Scientist: The target is an HNH domain-containing protein from Peptoniphilus, possibly just one domain of it: MKERAECEICGRYDYLEEHHLIPGIANRKLSDKYKLRINVCRACHNKIHNEKELMNWSKKRGQKLFERKHSREEFIKVFGMSYL

The starting antibody Fv, numbered sequentially along each chain, is: VH: QVQLVQSGAEVKKPGASVKVSCKASGYSSLTIAINWVRQATGQGLEWMGWIVPLFGLAGYAQKFQGRVTMTRNTSISTAYMELSSLRSEDTAVYYCARGTEERRHHSYAYWGQGTTVTVSS VL: QSVLTQPPSVSAAPGQKVTISCSGSSSLIGANDVSWYQQLPGTAPKLLIYDNNKRPSGIPDRFSGSKSGTSATLGITGLQTGDEADYYCGTVDRSGGSSTVFGGGTKLTVL

Predicted starting complex, target first:
Amino acid sequence: MKERAECEICGRYDYLEEHHLIPGIANRKLSDKYKLRINVCRACHNKIHNEKELMNWSKKRGQKLFERKHSREEFIKVFGMSYL
Amino acid sequence: QVQLVQSGAEVKKPGASVKVSCKASGYSSLTIAINWVRQATGQGLEWMGWIVPLFGLAGYAQKFQGRVTMTRNTSISTAYMELSSLRSEDTAVYYCARGTEERRHHSYAYWGQGTTVTVSS
Amino acid sequence: QSVLTQPPSVSAAPGQKVTISCSGSSSLIGANDVSWYQQLPGTAPKLLIYDNNKRPSGIPDRFSGSKSGTSATLGITGLQTGDEADYYCGTVDRSGGSSTVFGGGTKLTVL
């Protein structure tokens, strides 16, 4: 059962989709492990996947969220690079 | 602190359009929506819509749908509100406003100084 | 007519307390958080209260907010002449998506 909630980007009250901030097959599992996810409306989610500047923002956001609890050195060890 | 600085006063004739700018300075996030709120003389506040600058996505109050367009130029941290087919009842002070990282939506901690738009024949 | 109802005016003497009410529907105030704004003459609105009862940094604790059922209340104690302003409540209306709605405003006079 889907529930409506506030999009983390635009604030629209809508059915949301879960976006993994750092995409890729291996990185999706790691994003789940470290809870690097946001809930966004379909319009915002589509723009992230279709625009390179927004996907770059997404990866940077994921790293910033990771670094609230972990070091940058740990991020590089886990994800292979730094986006910051 | 974030500062929102708006363009200067405008005088327009009925049927014209007006475009008001709102430049964000300081440590401003491009992912927090810029909202537009107007206030006619001696009247209350009226929400018009929002735009998220980095995303370029906008949403408009039903009353203004079809007459308002909100855009931005992220390279200069500026949002725009354009209102077309102006009428005398569009005479108002137009504000841009936004939330904070801690409360991003529907509660506005930062306001521009306001832009007076006068529509008269 | 605003969907959020505020008294058009209130008054009290310096040093006293005043309350300003904001009434709406169960789908507005009942379901959503309320903010309060102060607008001094000739200036932009200023956020006083968000999330029903929280103060932004720099707002003195003589300003308070509460919500019960479909009604919200702004309280101001220790009134000063500089508190003379218009006060607006605001909330989110989710019925056509998400929009912000404001009360009609309350003019506070300090006599």
């Amino acid at each position: 059962m889907k529930e409506r909630a506030e999009c983390e980007i635009c604030g629209r009250y809508d059915y949301l989709e879960e976006h993994h901030l750092i995409p890729g097959i291996a990185n999706r599992k790691l994003s789940d492990k470290y809870k690097l996810r946001i809930n966004v409306c379909r319009a915002c989610h589509n723009k992230i996947h279709n625009e390179k500047e927004l996907m770059n923002w997404s990866k940077k956001r994921g790293q910033k969220l990771f670094e609230r609890k972990h070091s940058r050195e740990e991020f590089i060890k886990v994800f292979g690079m730094s986006y910051l | 602190q974030v500062q929102l600085v708006q363009s200067g006063a405008e005088v327009k004739k009925p049927g014209a359009s007006v475009k008001v700018s709102c430049k964000a300075s300081g440590y401003s996030s491009l992912t927090i929506a810029i909202n537009w709120v107007r206030q006619a003389t001696g009247q209350g506040l009226e929400w018009m819509g929002w735009i998220v600058p980095l995303f370029g996505l906008a949403g408009y109050a039903q009353k203004f749908q079809g007459r308002v367009t909100m855009t931005r130029n992220t390279s200069i941290s500026t949002a725009y509100m354009e209102l077309s087919s102006l009428r005398s009842e569009d005479t108002a002070v137009y504000y841009c406003a936004r939330g904070t990282e801690e409360r991003r939506h529907h509660s506005y901690a930062y306001w521009g100084q306001g832009t007076t738009v006068t529509v008269s024949s | 007519q605003s969907v959020l109802t505020q008294p058009p005016s209130v008054s009290a003497a310096p040093g006293q307390k005043v309350t300003i009410s904001c009434s709406g529907s169960s789908s507005l105030i009942g379901a959503n958080d309320v903010s309060w704004y102060q607008q001094l003459p000739g200036t932009a609105p200023k956020l006083l209260i968000y999330d029903n009862n929280k103060r932004p940094s720099g707002i003195p604790d003589r300003f308070s907010g509460s919500k019960s059922g479909t009604s919200a209340t702004l309280g101001i104690t220790g009134l000063q002449t500089g508190d003379e302003a218009d006060y607006y409540c605001g909330t989110v209306d989710r019925s056509g998506g998400s929009s912000t709605v404001f009360g009609g405003g309350t003019k506070l006079t300090v006599l």

What does the site look like?

Colleague: On the target, strand and loop residues from Glu6 to Tyr13 lie beside helical residues including Cys44, Lys47, Ile48, Leu54, Trp57 and Arg61. Every structure and binding effect here is computed, not measured.

Scientist: Is light p.Ser98Gly, in CDR-L3, beneficial, detrimental or neutral?

Colleague: Beneficial, by prediction, so this design becomes the incumbent. Serine's hydrogen bonds to the target backbone at Gly11 and Tyr13 go, as does light Arg94's salt bridge with target Glu6. However, light Gly97 gains a backbone-to-backbone hydrogen bond with target Tyr13. Glycine's flexibility may allow that pairing.

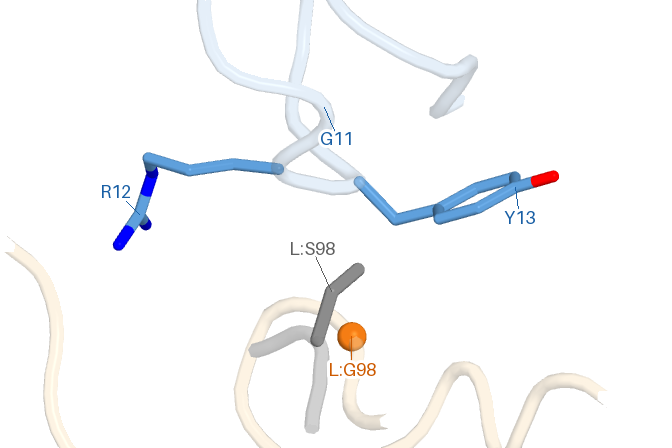
Light p.Ser98Gly, with the old residue gray, the new one orange, and target Gly11, Arg12 and Tyr13 blue. These views use one predicted model apiece and draw its polar contacts as dashes; the text follows the consensus of the predictions, so the two can differ.

Scientist: Should heavy p.Phe55Asp, in CDR-H2, go into affinity maturation?

Colleague: No; it is predicted to undermine binding severely. Phenylalanine nestles against target Ile9, Cys44, Lys47, Ile48, Leu54 and Trp57, and its backbone hydrogen-bonds to Lys47. The aspartate design cannot be placed reliably, but a short, charged group probably suits this greasy patch poorly.

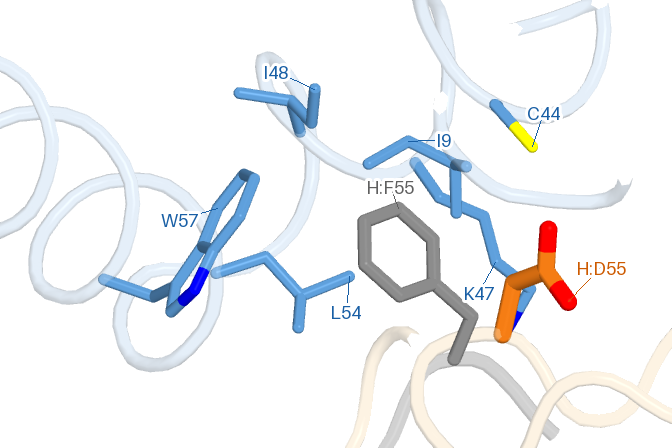
Heavy p.Phe55Asp laid onto the earlier design's pose, near target Ile9, Lys47 and Trp57.

Scientist: Would light p.Arg94Tyr bind more weakly than the incumbent, or more strongly?

Colleague: Probably neither; the predictions are roughly equal, so arginine stays. Both residues rest against target Tyr13, and tyrosine adds packing and a hydrogen bond with target Glu6. Losses elsewhere may offset that: heavy Val52 leaves target Ile9, and heavy His105 loses its hydrogen bond to target Cys7's backbone.

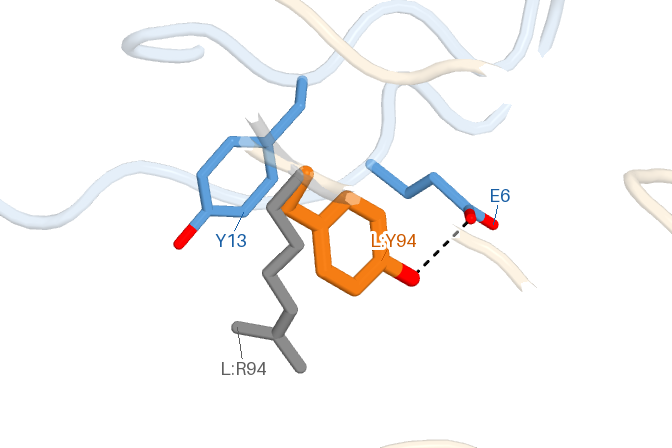
Light p.Arg94Tyr beside target Glu6 and Tyr13.

Scientist: If we make heavy p.Phe55Ile, do we lose affinity?

Colleague: Yes, predicted affinity falls sharply. Of the ring's target partners, isoleucine keeps only Ile9 and Leu54, and heavy Leu57 comes away from target Ala43 and Cys44. Being hydrophobic seems insufficient without the ring's breadth and reach.

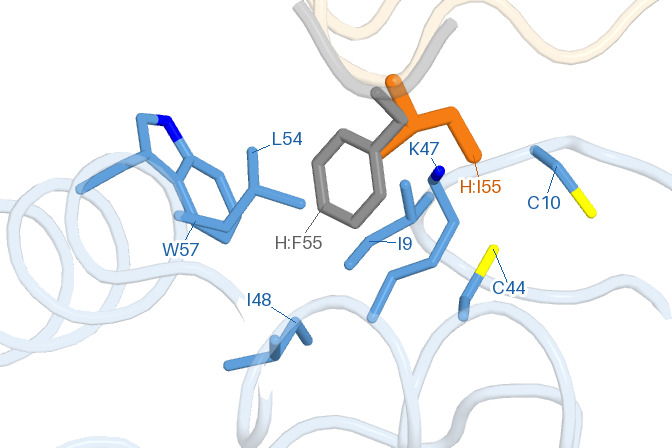
Heavy p.Phe55Ile among target Ile9, Cys44, Leu54 and Trp57.

Scientist: Compared with the incumbent, does heavy p.Phe55His improve binding?

Colleague: No, modelled binding declines. Histidine lies against target Ala43, Cys44 and Lys47, giving up Ile9, Ile48, Leu54 and Trp57. Its smaller, more polar ring is probably a poorer partner for those hydrophobic side chains.

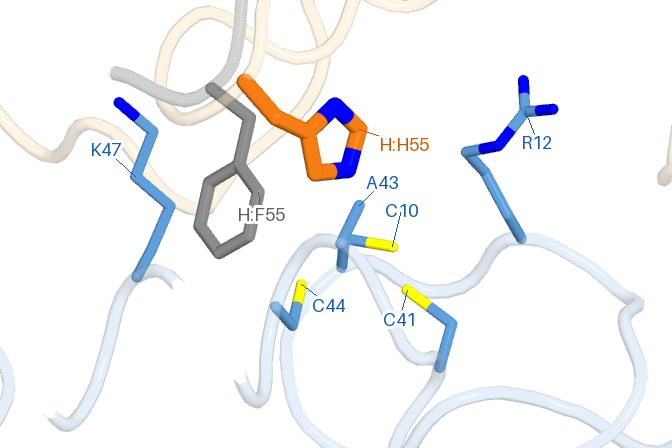
Heavy p.Phe55His, with the old binder laid onto the new pose, near target Ala43, Cys44 and Lys47.

Scientist: Choose one label for heavy p.Val52Ile, in CDR-H2: beneficial, detrimental or neutral.

Colleague: Detrimental, as computed. Either residue touches target Ile9 and Cys10, but heavy Glu101 loses its salt bridge with target Arg61, and heavy Arg104 and His105 lose hydrogen bonds to the target backbone. The extra bulk may nudge CDR-H3 out of place.

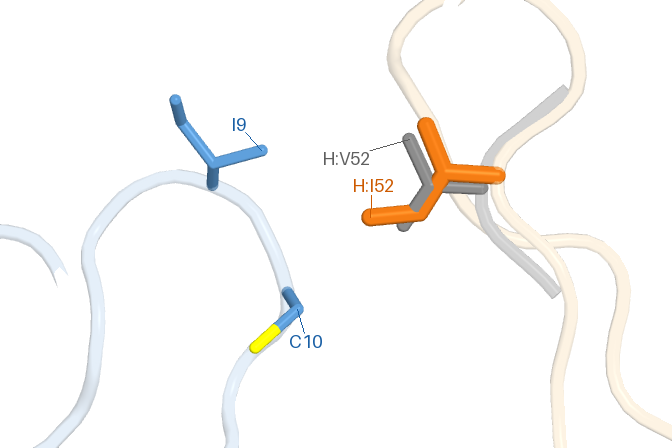
Heavy p.Val52Ile beside target Ile9 and Cys10.

Scientist: Does heavy p.Phe55Tyr belong in the maturation round?

Colleague: No; it is expected to weaken binding greatly. No dependable pose emerges to compare with phenylalanine's. Tyrosine adds only a hydroxyl, so the patch around target Ile48 and Trp57 may lack room or a polar partner for it.

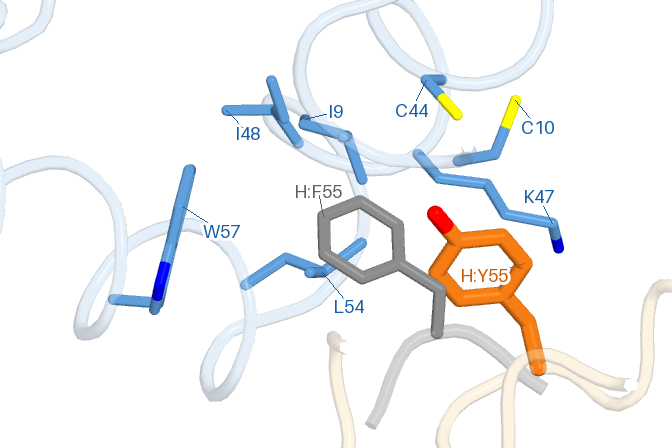
Heavy p.Phe55Tyr with target Ile9, Cys44, Ile48 and Trp57.

Scientist: Would heavy p.His105Phe, in CDR-H3, make binding weaker or stronger?

Colleague: Stronger, the prediction says, and it joins light Gly98 in the incumbent. Histidine touches target Glu6, Cys10 and Gly11 and hydrogen-bonds to the backbone of Cys7, Glu8 and Gly11. Phenylalanine gives up those bonds but extends the packing to Glu8 and Ile9. Covering this stretch with a nonpolar ring apparently outweighs the losses, which include heavy Glu101's salt bridge.

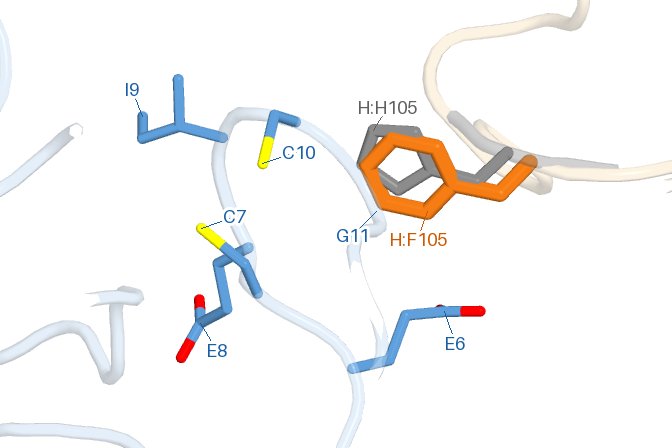
Heavy p.His105Phe along target Glu6 through Gly11.

Scientist: Does heavy p.Leu54Lys, in CDR-H2, cost affinity?

Colleague: No, computed affinity holds, though without a gain the incumbent stands. Both side chains lean on the target's Leu54 and Trp57. Lysine's hydrocarbon stem can plausibly stand in for leucine.

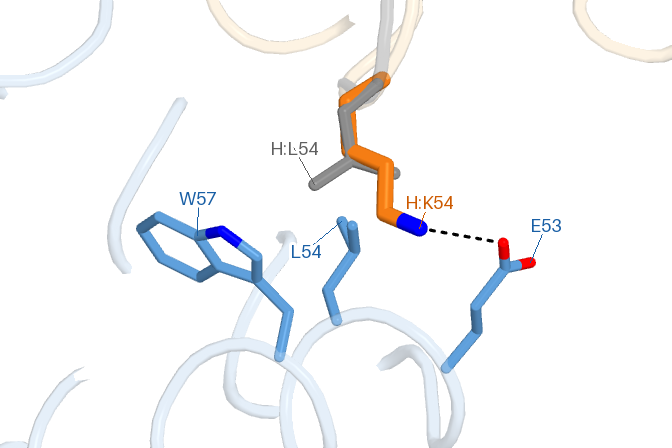
Heavy p.Leu54Lys beside target Glu53, Leu54 and Trp57.

Scientist: Does heavy p.Arg104Val, in CDR-H3, improve on the incumbent?

Colleague: No, predicted binding is on a par, and arginine stays. It only grazes target Glu8 and Ile9, while valine makes no lasting contact, so there seems little to lose.

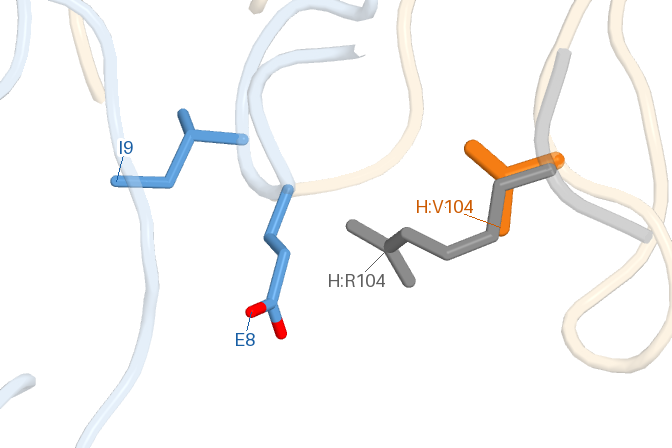
Heavy p.Arg104Val with target Glu8 and Ile9.

Scientist: Which label fits light p.Gly96Lys, in CDR-L3: beneficial, detrimental or neutral?

Colleague: Neutral, by prediction, so it is not carried forward. The backbones of light Gly96 and Arg94 both hydrogen-bond to target Arg4. The replacement removes these bonds, and lysine finds no steady partner, suggesting that they contribute little.

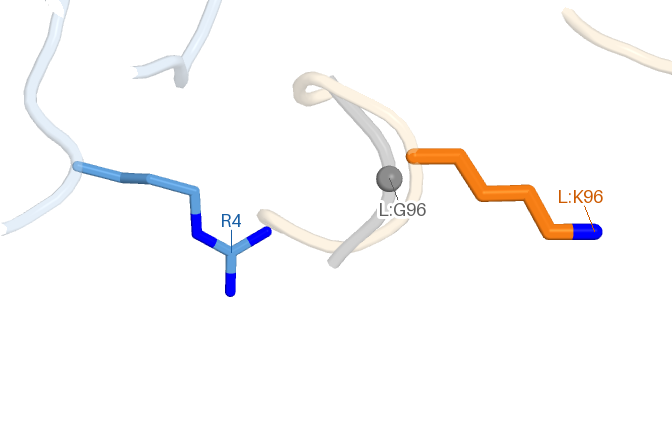
Light p.Gly96Lys with target Arg4.

Scientist: Should heavy p.His106Leu, in CDR-H3, go into the round?

Colleague: No; modelled binding suffers badly. Histidine merely brushes target Glu6 and Gly11, leucine has no stable contact, and light Arg94 loses its backbone bond to target Arg4. These small changes do not explain so large a drop.

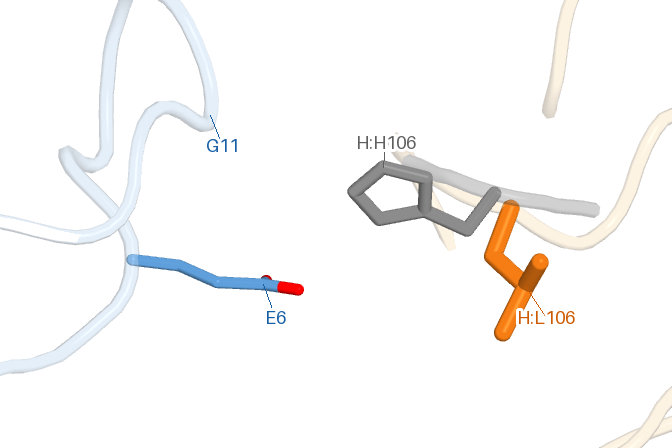
Heavy p.His106Leu with target Glu6 and Gly11.

Scientist: Would heavy p.Thr31Leu, in CDR-H1, give a weaker binder or a stronger one?

Colleague: Probably neither; they are computed to be about equal, and threonine stays. Leucine keeps the contact with target Trp57 and also reaches Ile9, but the added hydrophobic contact brings no evident benefit.

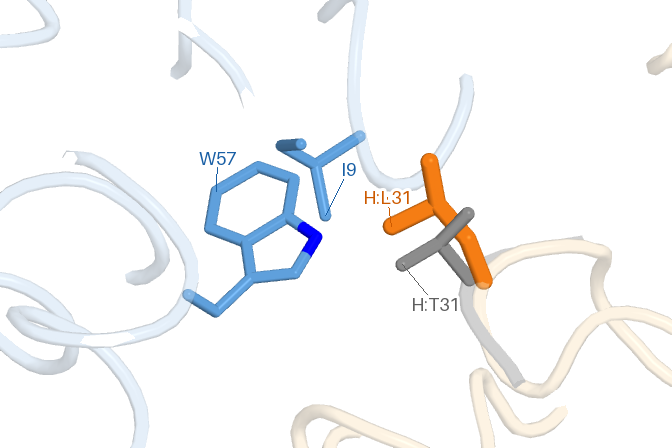
Heavy p.Thr31Leu beside target Ile9 and Trp57.

Scientist: If we make heavy p.Arg104Asp, do we lose affinity?

Colleague: Yes, predicted affinity drops steeply. Aspartate loses arginine's faint contact with target Glu8 and Ile9, and heavy Trp50 shifts its packing from target Cys10 to Gly11. Since valine is tolerated, losing the positive charge is an unlikely cause. Adding a negative one near target Glu8 is more plausible.

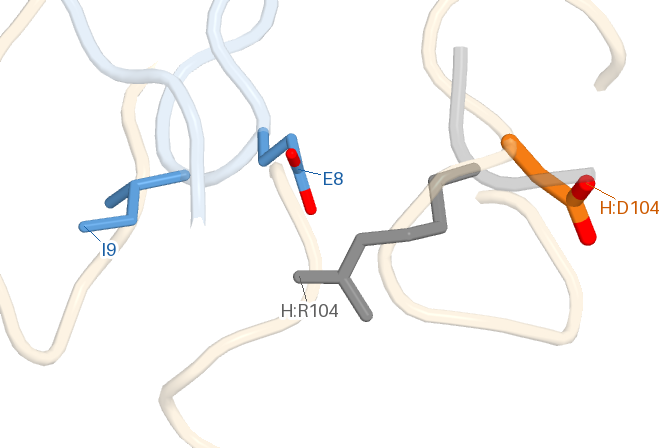
Heavy p.Arg104Asp with target Glu8 and Ile9.

Scientist: Against the incumbent, does the heavy p.Phe55Leu design bind better?

Colleague: No, computed binding declines greatly. Leucine retains only target Lys47 and Leu54, while heavy Leu57 loses its hold on target Ala43, Cys44 and Lys47. As the isoleucine design also suggests, phenylalanine may both fill the patch and help seat this neighbour.

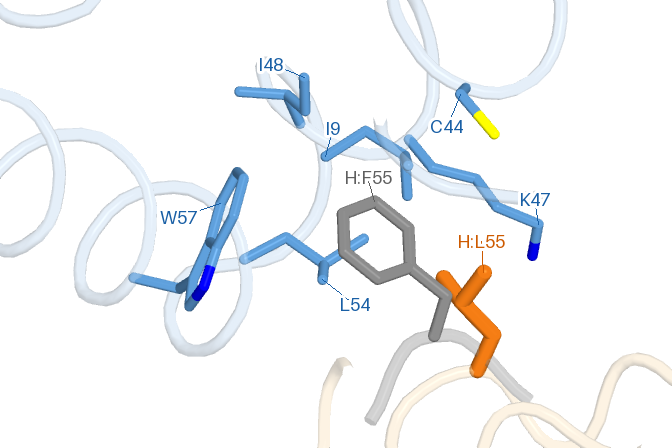
Heavy p.Phe55Leu among target Cys44, Lys47, Leu54 and Trp57.

Scientist: Is heavy p.Thr31Asp beneficial, detrimental or neutral?

Colleague: Beneficial, in the prediction, making this design the incumbent. Like threonine, aspartate sits against target Trp57, but it adds a hydrogen bond to that residue and a salt bridge with target Arg61. These polar pairings, unavailable to leucine, probably explain the gain, even though heavy Arg104 now brings a like charge close to target Arg61.

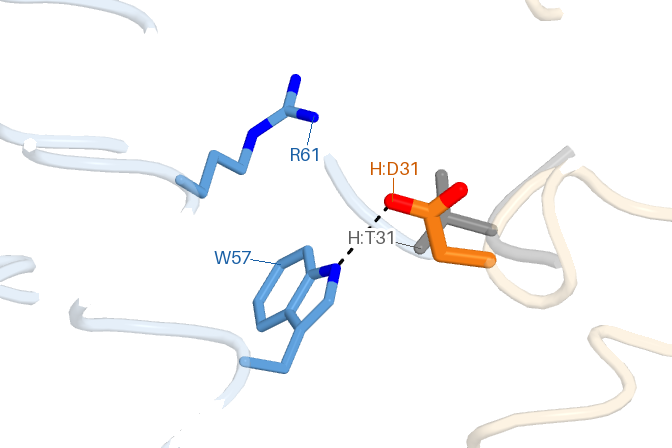
Heavy p.Thr31Asp beside target Trp57 and Arg61.

Scientist: Which design is best overall?

Colleague: The one combining heavy p.Thr31Asp/p.His105Phe with light p.Ser98Gly, predicted to bind far better than the start and with a confidently modelled interface: VH: QVQLVQSGAEVKKPGASVKVSCKASGYSSLDIAINWVRQATGQGLEWMGWIVPLFGLAGYAQKFQGRVTMTRNTSISTAYMELSSLRSEDTAVYYCARGTEERRFHSYAYWGQGTTVTVSS VL: QSVLTQPPSVSAAPGQKVTISCSGSSSLIGANDVSWYQQLPGTAPKLLIYDNNKRPSGIPDRFSGSKSGTSATLGITGLQTGDEADYYCGTVDRSGGGSTVFGGGTKLTVL

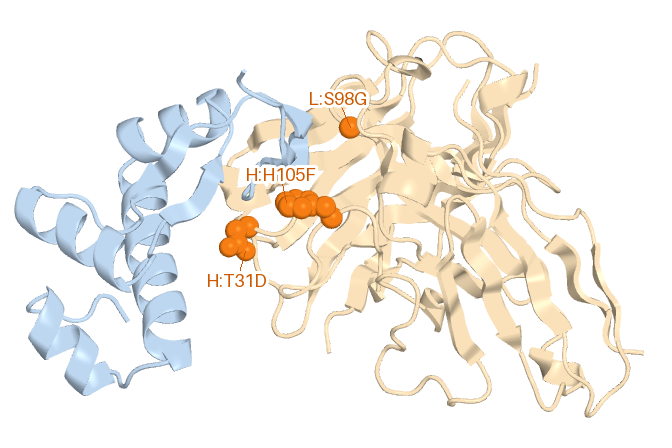
The whole final complex, with the target pale blue, the binder pale orange and side chains that differ from the start as orange spheres.

Scientist: What does this target want from a binder?

Colleague: The predictions favor a hydrophobic CDR-H2 centred on heavy Phe55, which spans target Ile9 and the helical patch. Around it, heavy Trp50 and Val52 cover target Cys10, heavy Leu54 meets target Leu54 and Trp57, and heavy Leu57 meets target Ala43, Cys44 and Lys47. They also favor a nonpolar aromatic ring at heavy 105, aspartate at heavy 31 facing target Trp57 and Arg61, and glycine at light 98, beside the backbone pairing with target Tyr13.

There seems to be some freedom at heavy 54 and light 94 and 96, and valine is tolerated at heavy 104. The predictions argue against aspartate at heavy 104, isoleucine at heavy 52 and leucine at heavy 106. Most consistently, they argue against replacing heavy Phe55, where acidic, aliphatic and even other aromatic side chains all fall short.